# Recognition of a Paracoccaceae host attachment protein by a minibinder

The target is a host attachment protein from Paracoccaceae, or possibly one domain of it.

Target sequence: MRLPNKAGVIVADGEKYLVLRNHGEGFRIDLRVEETRSEPNPSHSAELGSDRPGRFPRPASSARETVEETDWKRLAKEVFATSLAEHVNRAVKGGDFKKLVIVADARTLGVLRSRFDDRARSAILHEIEGDYTRHTLPDITTMLNRAE

Starting binder sequence: QAEKAAEEVLEAIDAIIELLYELFFKIQRKFKKNKGASGPDRKIEKRRLEILYYLFQYLLEEKRRIEEEEEREKKKKKKKKRKKKKGKKKKKQ

Folding the sequences together gives this model.
């Protein structure tokens, strides 16, 4: 994609985000990190969700504790994503970003979309689904170049 | 004057939301450290997380409501200003 100079790129999931700045222009993308934030969430392997109940054998013990932990992980991810959206709203209002690209997993994008104000929405060039928080800057740059 | 008062309320709400965010994750970290513990202390921490979550969501919704009211009041003031410039007088009987 073409990316303006000084455009922001927010790369997020439910526990971590990167704020990147494009120092290049057009098709020559040059991303540099401006900010990182991580919250300590219980997010080590998220293999158990409530997305598909009843398909897996259930362990005989601790099923209630497993469900409660999954609920708190989800709520914590929602609070984190909501706070990110409010941070973006303030940053756009304050003039820190004129144009933005948002890269996040589907659940995080859903929360962000519900919380962006009109100014932030107007500044967003693209929303890209994917969790790239653990990818390198060259990998993220390659992904952006493939996106239209 | 009314715009300044609404702006001050929104700033106060933002400060409270930030505090609730910090408290939520502070208690959530403590809740994780006590994962193997049982008894009333863990139940209290869970209840506190629930309260902080709902207060956080409630204040965000209240902020949105206030912002929408401010936009409506701005539109009303613009329409009233335009009517005064046209010099139209309305009589009601």
């Amino acid at each position: 994609m073409r990316l303006p100079n000084k455009a922001g790129v927010i790369v997020a999931d439910g526990e971590k985000y990167l704020v990147l700045r494009n120092h290049g222009e057009g098709f020559r993308i040059d991303l540099r990190v401006e900010e990182t934030r991580s919250e300590p969430n219980p997010s080590h392997s998220a293999e158990l969700g409530s997305d598909r109940p009843g398909r897996f054998p259930r362990p005989a013990s601790s099923a209630r504790e497993t469900v409660e932990e999954t609920d708190w992980k989800r709520l914590a991810k929602e609070v984190f994503a909501t706070s990110l959206a409010e941070h973006v709203n303030r940053a756009v209002k304050g003039g820190d970003f004129k144009k933005l690209v948002i890269v996040a997993d589907a659940r995080t994008l859903g929360v962000l979309r519900s919380r962006f104000d009109d100014r932030a929405r107007s500044a967003i060039l693209h929303e890209i689904e994917g969790d790239y928080t653990r990818h390198t800057l060259p990998d993220i740059t390659t992904m952006l170049n493939r996106a239209e | 004057q009314a715009e300044k008062a609404a702006e001050e309320v929104l700033e106060a709400i933002d400060a409270i939301i930030e505090l609730l965010y910090e408290l939520f994750f502070k208690i959530q970290r403590k809740f994780k450290k006590n994962k193997g513990a049982s008894g009333p202390d863990r139940k209290i921490e869970k209840r506190r997380l629930e309260i902080l979550y709902y207060l956080f969501q409630y204040l965000l919704e209240e902020k949105r409501r206030i912002e929408e009211e401010e936009e409506r009041e701005k539109k009303k003031k613009k329409k009233k200003k335009r009517k005064k410039k046209k010099g139209k007088k309305k009589k009601k009987q």

All structures here are modelled, and all binding outcomes are predicted from them, not measured.

## Round 1: R29W and Y53L

The R29W/Y53L variant is predicted to bind about as well as the starting design, which remains the reference. On binder helix 1, tryptophan trades arginine's salt bridge to target E39 for packing against target P42. On helix 2, leucine keeps tyrosine's contact with target L75 but loses those with E78 and V79. The lost contacts may be dispensable, or the mutations may offset each other.

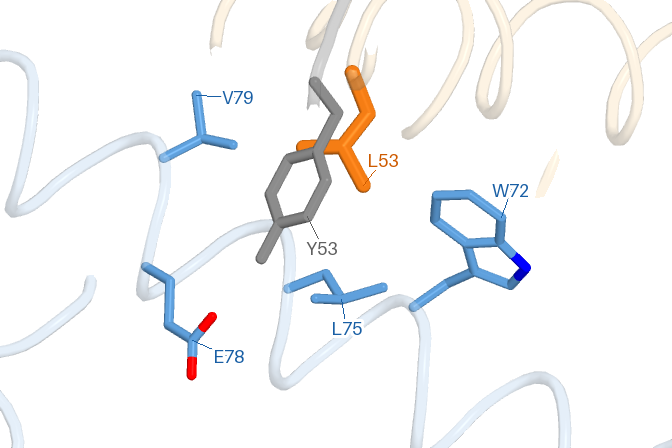
Y53L beside target W72, L75, E78 and V79, with the old side chain gray, the new one orange and target residues blue. Only one of the repeated predictions is pictured each time, with dashes for its possible hydrogen bonds; a bond that most other predictions lack is treated as absent in the text.

## Round 2: F25I and Q28M

F25I with Q28M weakens predicted binding. On helix 1, F25 lies against target E39, A76, V79 and F80, whereas isoleucine only grazes E39. Methionine settles against target W72 and A76, and the binder shifts. Losing the broad aromatic ring is a likely cause, although the two effects are not separated.

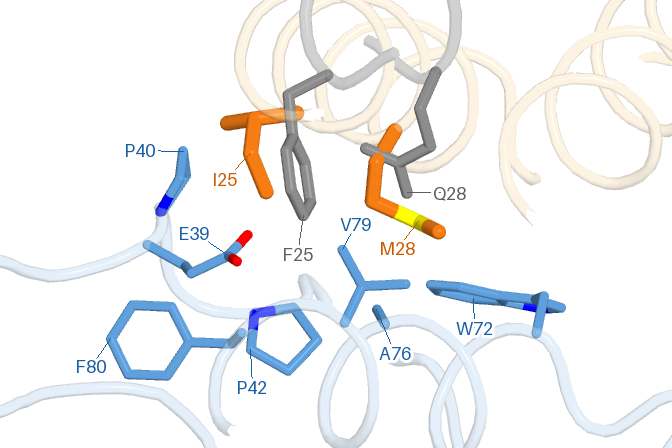
F25I and Q28M among target E39, P40, P42, W72, A76, V79 and F80.

## Round 3: F24H and L49K

Predicted affinity for F24H with L49K is severely compromised. In the reference, F24 covers target A76 and V79, and L49 rests on target W72. The variant cannot be placed reliably, so its contacts are unknown. Both mutations bring polar groups to nonpolar surfaces, where shedding water is probably costly.

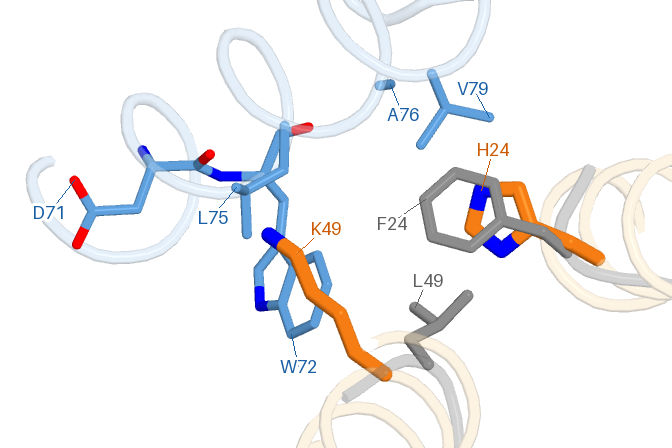
F24H and L49K laid onto the reference pose, with target D71, W72, L75, A76 and V79.

## Round 4: L60V

With L60V, computed affinity rises sharply, and the variant becomes the reference. Valine, on helix 2, touches the same target residues as leucine: T82, E86 and R115. Binder R64 gains hydrogen bonds to the target backbone at R115 and F116, while binder Y21 exchanges a hydrogen bond to target R37 for packing on F80. The shorter side chain may let the helix seat more snugly.

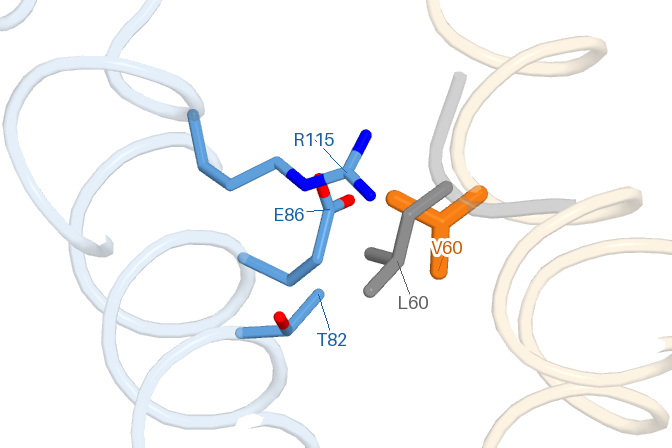
L60V with target T82, E86 and R115, the old binder laid onto the new pose.

## Round 5: N34D and R64K

N34D and R64K are expected to leave the binder about as able to bind, and neither is kept. Position 34 has no lasting target contact in either form. Lysine gives up arginine's backbone hydrogen bonds and its contact with target D117, while binder R29 pairs with target E39. Those hydrogen bonds alone therefore seem unlikely to explain the previous gain.

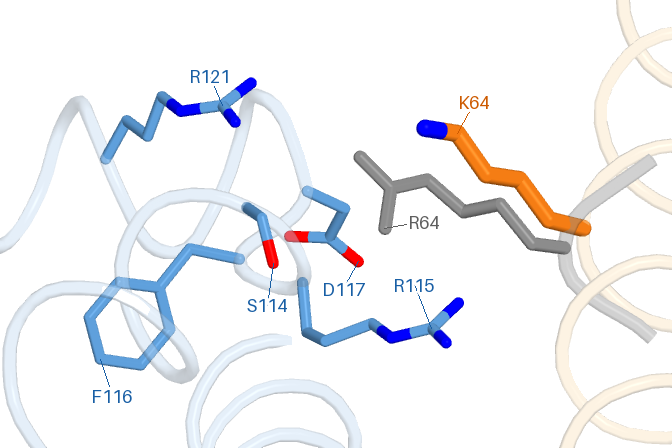
R64K near target S114, R115, F116, D117 and R121.

## Round 6: F24D and K35Q

F24D with K35Q greatly weakens predicted binding, and no dependable arrangement of the complex emerges. Aspartate puts a charge where the binder's ring covered target A76 and V79, and glutamine removes the loop charge that paired with target E69. As in round 3, suspicion falls on position 24, but a second mutation clouds the inference.

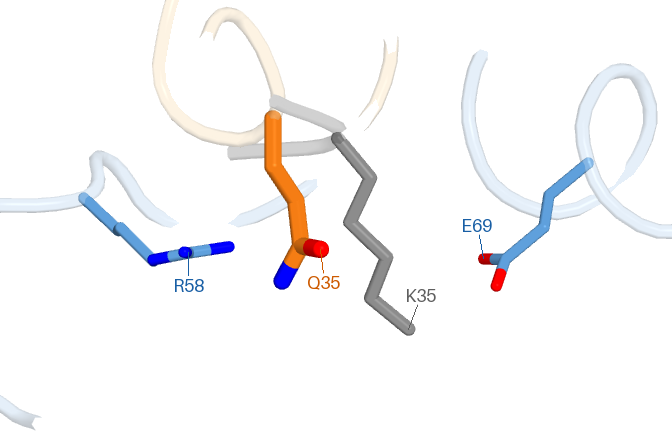
K35Q laid onto the reference pose, with target R58 and E69.

## Round 7: Q1G and Y53H

Modelled affinity for Q1G with Y53H is improved, and both join L60V in the reference. Position 1 makes no stable contact before or after. Histidine preserves tyrosine's packing on target L75 and V79 and its hydrogen bond to E78.

Binder F24 now reaches target L75, and target W72 meets binder Q28 and K32 in place of K46 and L49. The smaller ring may permit this adjustment, though its contribution is not isolated.

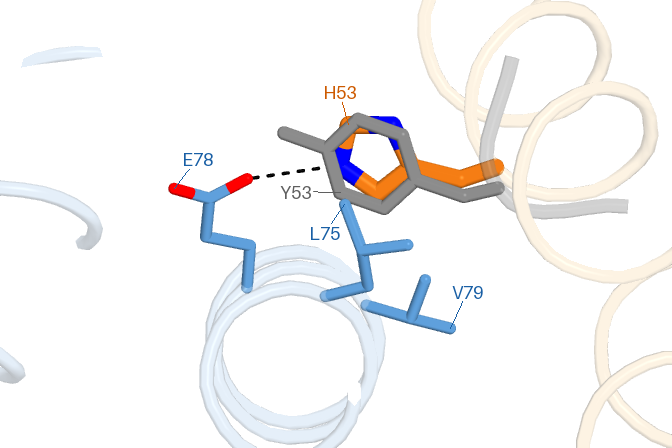
Y53H against target L75, E78 and V79.

## Round 8: F56Y and K89F

With F56Y and K89F, computed affinity stays about level, and the reference stands. Tyrosine retains the helix 2 ring's packing on target V79 and T82 and adds a hydrogen bond to the backbone of S83. That bond may merely repay the cost of taking the hydroxyl out of water. Binder position 89 has no steady partner either way.

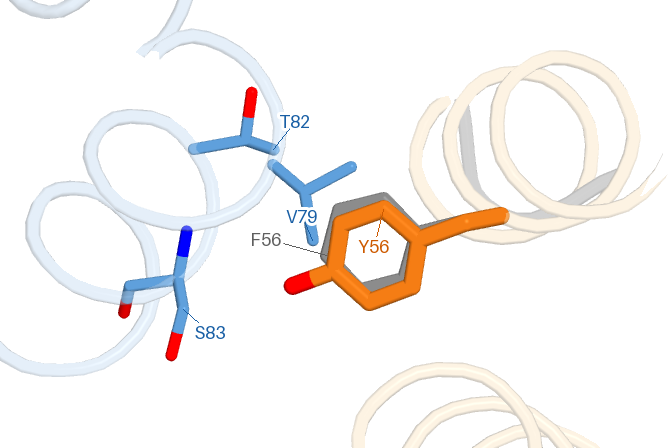
F56Y against target V79, T82 and S83.

## Round 9: Q57L

The Q57L variant is predicted to bind much as the reference does and is not adopted. Glutamine, on helix 2, hydrogen-bonds to target T82 and R115, whereas leucine leans on target E78 and T82. Nonpolar packing appears to compensate for the lost bonds.

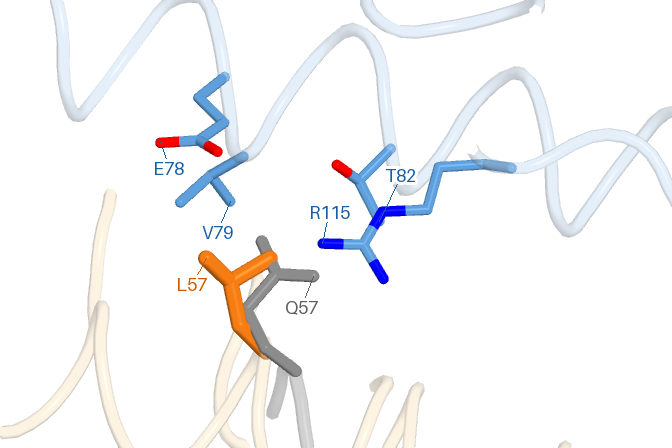
Q57L among target E78, V79, T82 and R115.

## Round 10: F31L

F31L leaves predicted binding essentially unchanged and is set aside. Both side chains reach from helix 1 to target W72, suggesting that this contact does not require an aromatic partner. Binder K35 loses its salt bridge to target E69, while binder K46 and L49 return to W72.

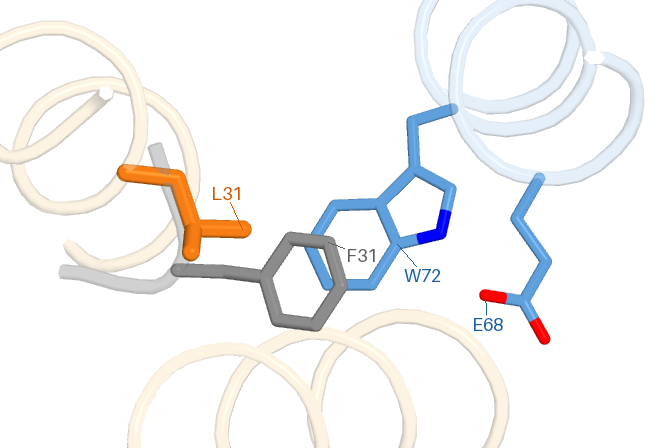
F31L beside target E68 and W72.

## Round 11: F24M

Predicted affinity for F24M is badly compromised. Phenylalanine spans target L75, A76 and V79, but with methionine the binder finds no convincing placement. This single mutation isolates the importance of position 24. Since methionine is also hydrophobic, the patch seems to need the flat, rigid shape of the phenyl ring as well as its nonpolar character.

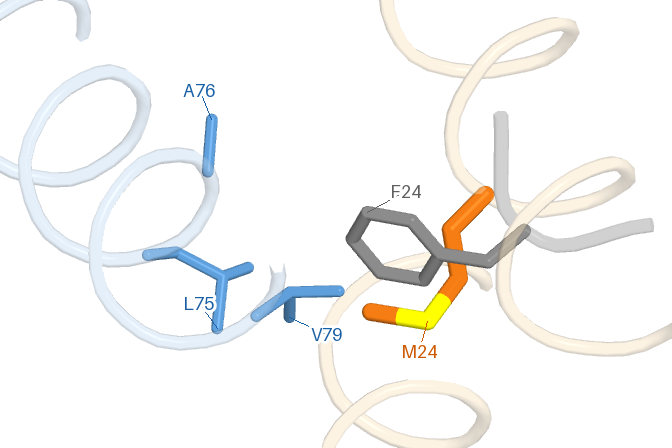
F24M with target L75, A76 and V79.

## Round 12: F56R

With F56R, computed affinity falls steeply. Arginine forms a salt bridge with target E86 but abandons the ring's packing on target V79 and T82, and binder V60 also loses T82. A charge pair apparently cannot replace this nonpolar cover, which the tolerated tyrosine of round 8 preserves.

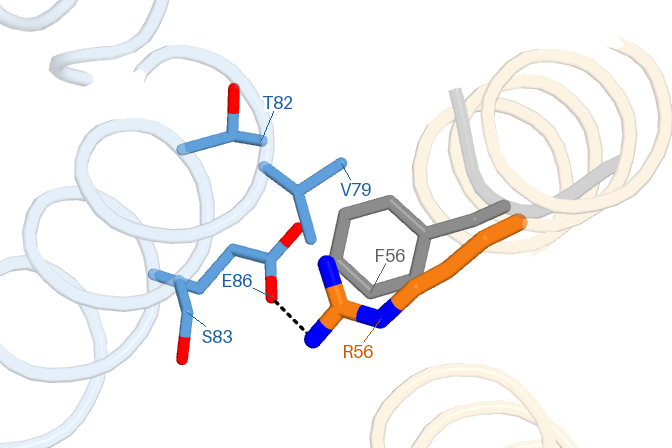
F56R near target V79, T82, S83 and E86.

## Round 13: Q93N

The Q93N variant is expected to bind about equally well, so the reference holds. Neither amide at the binder's C-terminus engages the target consistently. Binder F31 gains a contact with target E68, without evident benefit.

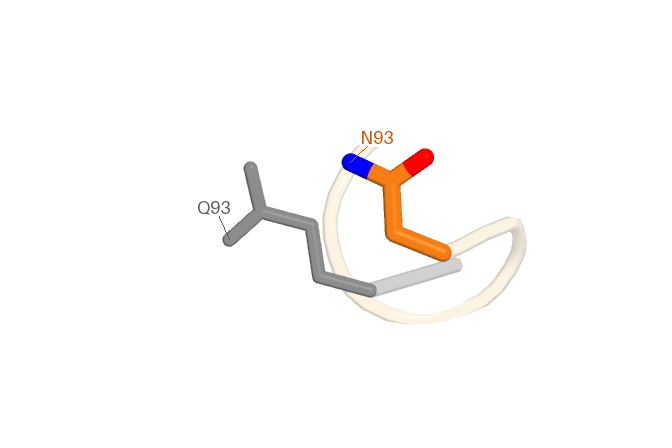
Q93N, the old binder laid onto the new pose, with no target residue near enough to draw.

## Round 14: K89F

K89F alone makes no appreciable difference to predicted binding and is not retained. At this far end of helix 2, neither lysine nor phenylalanine holds on to the target. Added hydrophobic area presumably helps only where there is a surface to meet it.

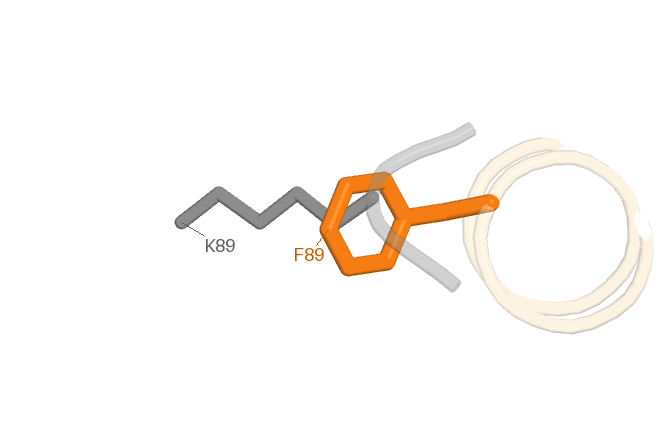
K89F, with no target residue close enough to show.

## Round 15: R29G

Modelled affinity for R29G is essentially unaltered, and arginine stays. Although binder R29 pairs with target E39 in the starting design, it has no persistent contact in the current reference. Glycine only brushes target N41, so little seems to be lost or gained.

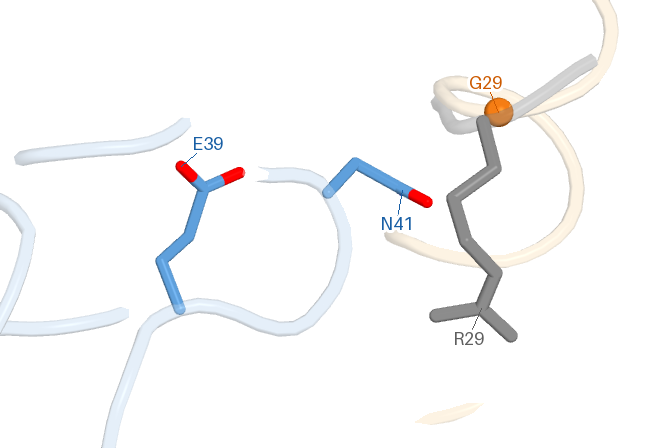
R29G near target E39 and N41.

## Round 16: F25K and Q28D

With F25K and Q28D, computed affinity drops far below the reference. Lysine loses the ring's packing on target A76 and V79 and scarcely reaches E39. Aspartate keeps glutamine's contact with target W72 but places a negative charge near target E39. Lost packing and repulsion may both contribute, and the former echoes round 2.

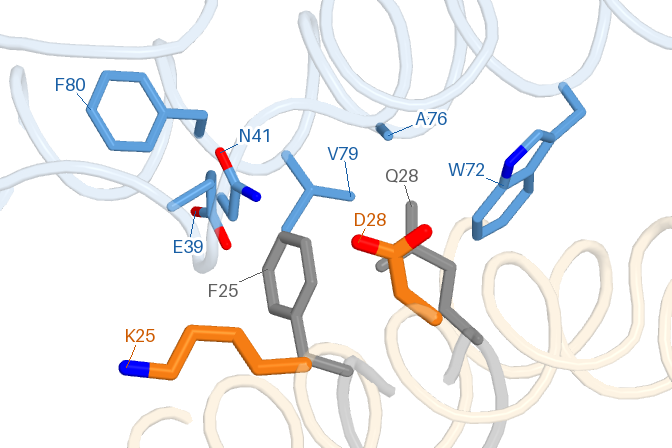
F25K and Q28D among target E39, N41, W72, A76, V79 and F80.

## Round 17: E50R

The E50R variant is predicted to be about as capable a binder as the reference, which stays. On helix 2, arginine turns a like-charge approach to target D71 into a salt bridge. However, binder K46 loses its own bridge to D71, so one pairing may simply replace another.

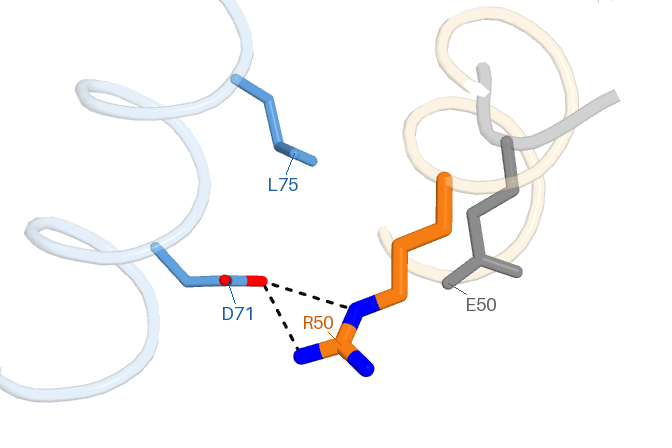
E50R beside target D71 and L75.

## Round 18: R29G and F31L

R29G with F31L leaves predicted binding about the same, as each does alone, and the pair is not kept. Glycine skims target N41, and leucine takes over phenylalanine's contact with target W72. Binder L49 gains packing on W72 while binder K46 loses its bridge to target D71, with no apparent net effect.

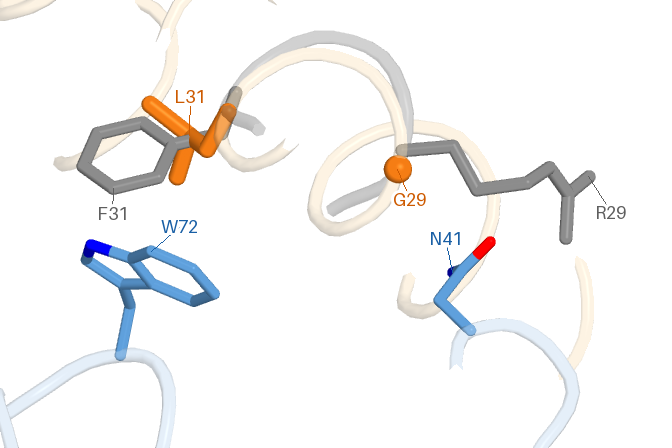
F31L and R29G with target N41 and W72, the old binder laid onto the new pose.

## The resulting design

The best design comes from round 7 and carries Q1G, Y53H and L60V. It is predicted to bind far better than the start, and its interface is modelled with confidence.

Final binder sequence: GAEKAAEEVLEAIDAIIELLYELFFKIQRKFKKNKGASGPDRKIEKRRLEILHYLFQYLVEEKRRIEEEEEREKKKKKKKKRKKKKGKKKKKQ

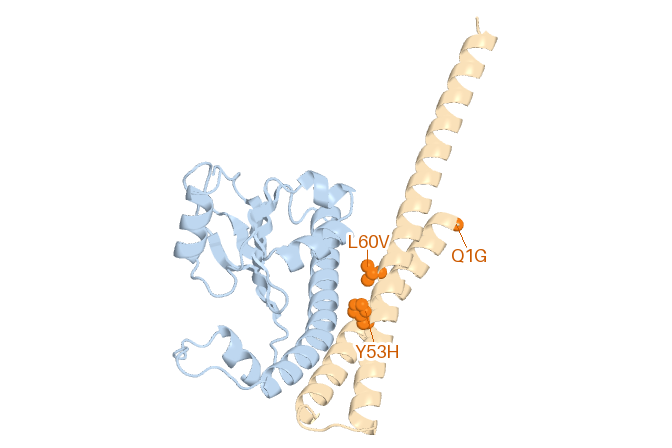
The whole final complex, with the target pale blue, the binder pale orange and the Q1G, Y53H and L60V sites as orange spheres.

## What this target wants from a binder

The predictions favor aromatic cover of the target helix bearing L75, A76, V79 and T82. On the binder, this means phenylalanine at 24, phenylalanine or tyrosine at 56, and probably phenylalanine at 25, which is only tested in paired mutations. Beside these rings, they favor compact side chains: valine at 60 and, less certainly, histidine at 53, which packs while hydrogen-bonding to target E78.

The surrounding binder positions are more permissive. Position 31 accepts phenylalanine or leucine against target W72, position 57 accepts glutamine or leucine, and the substitutions tried at 29, 34, 50, 64, 89 and 93 make little predicted difference.

The predictions argue against replacing the central rings with charged or flexible side chains, even to gain a salt bridge, and possibly against placing an acid near target E39.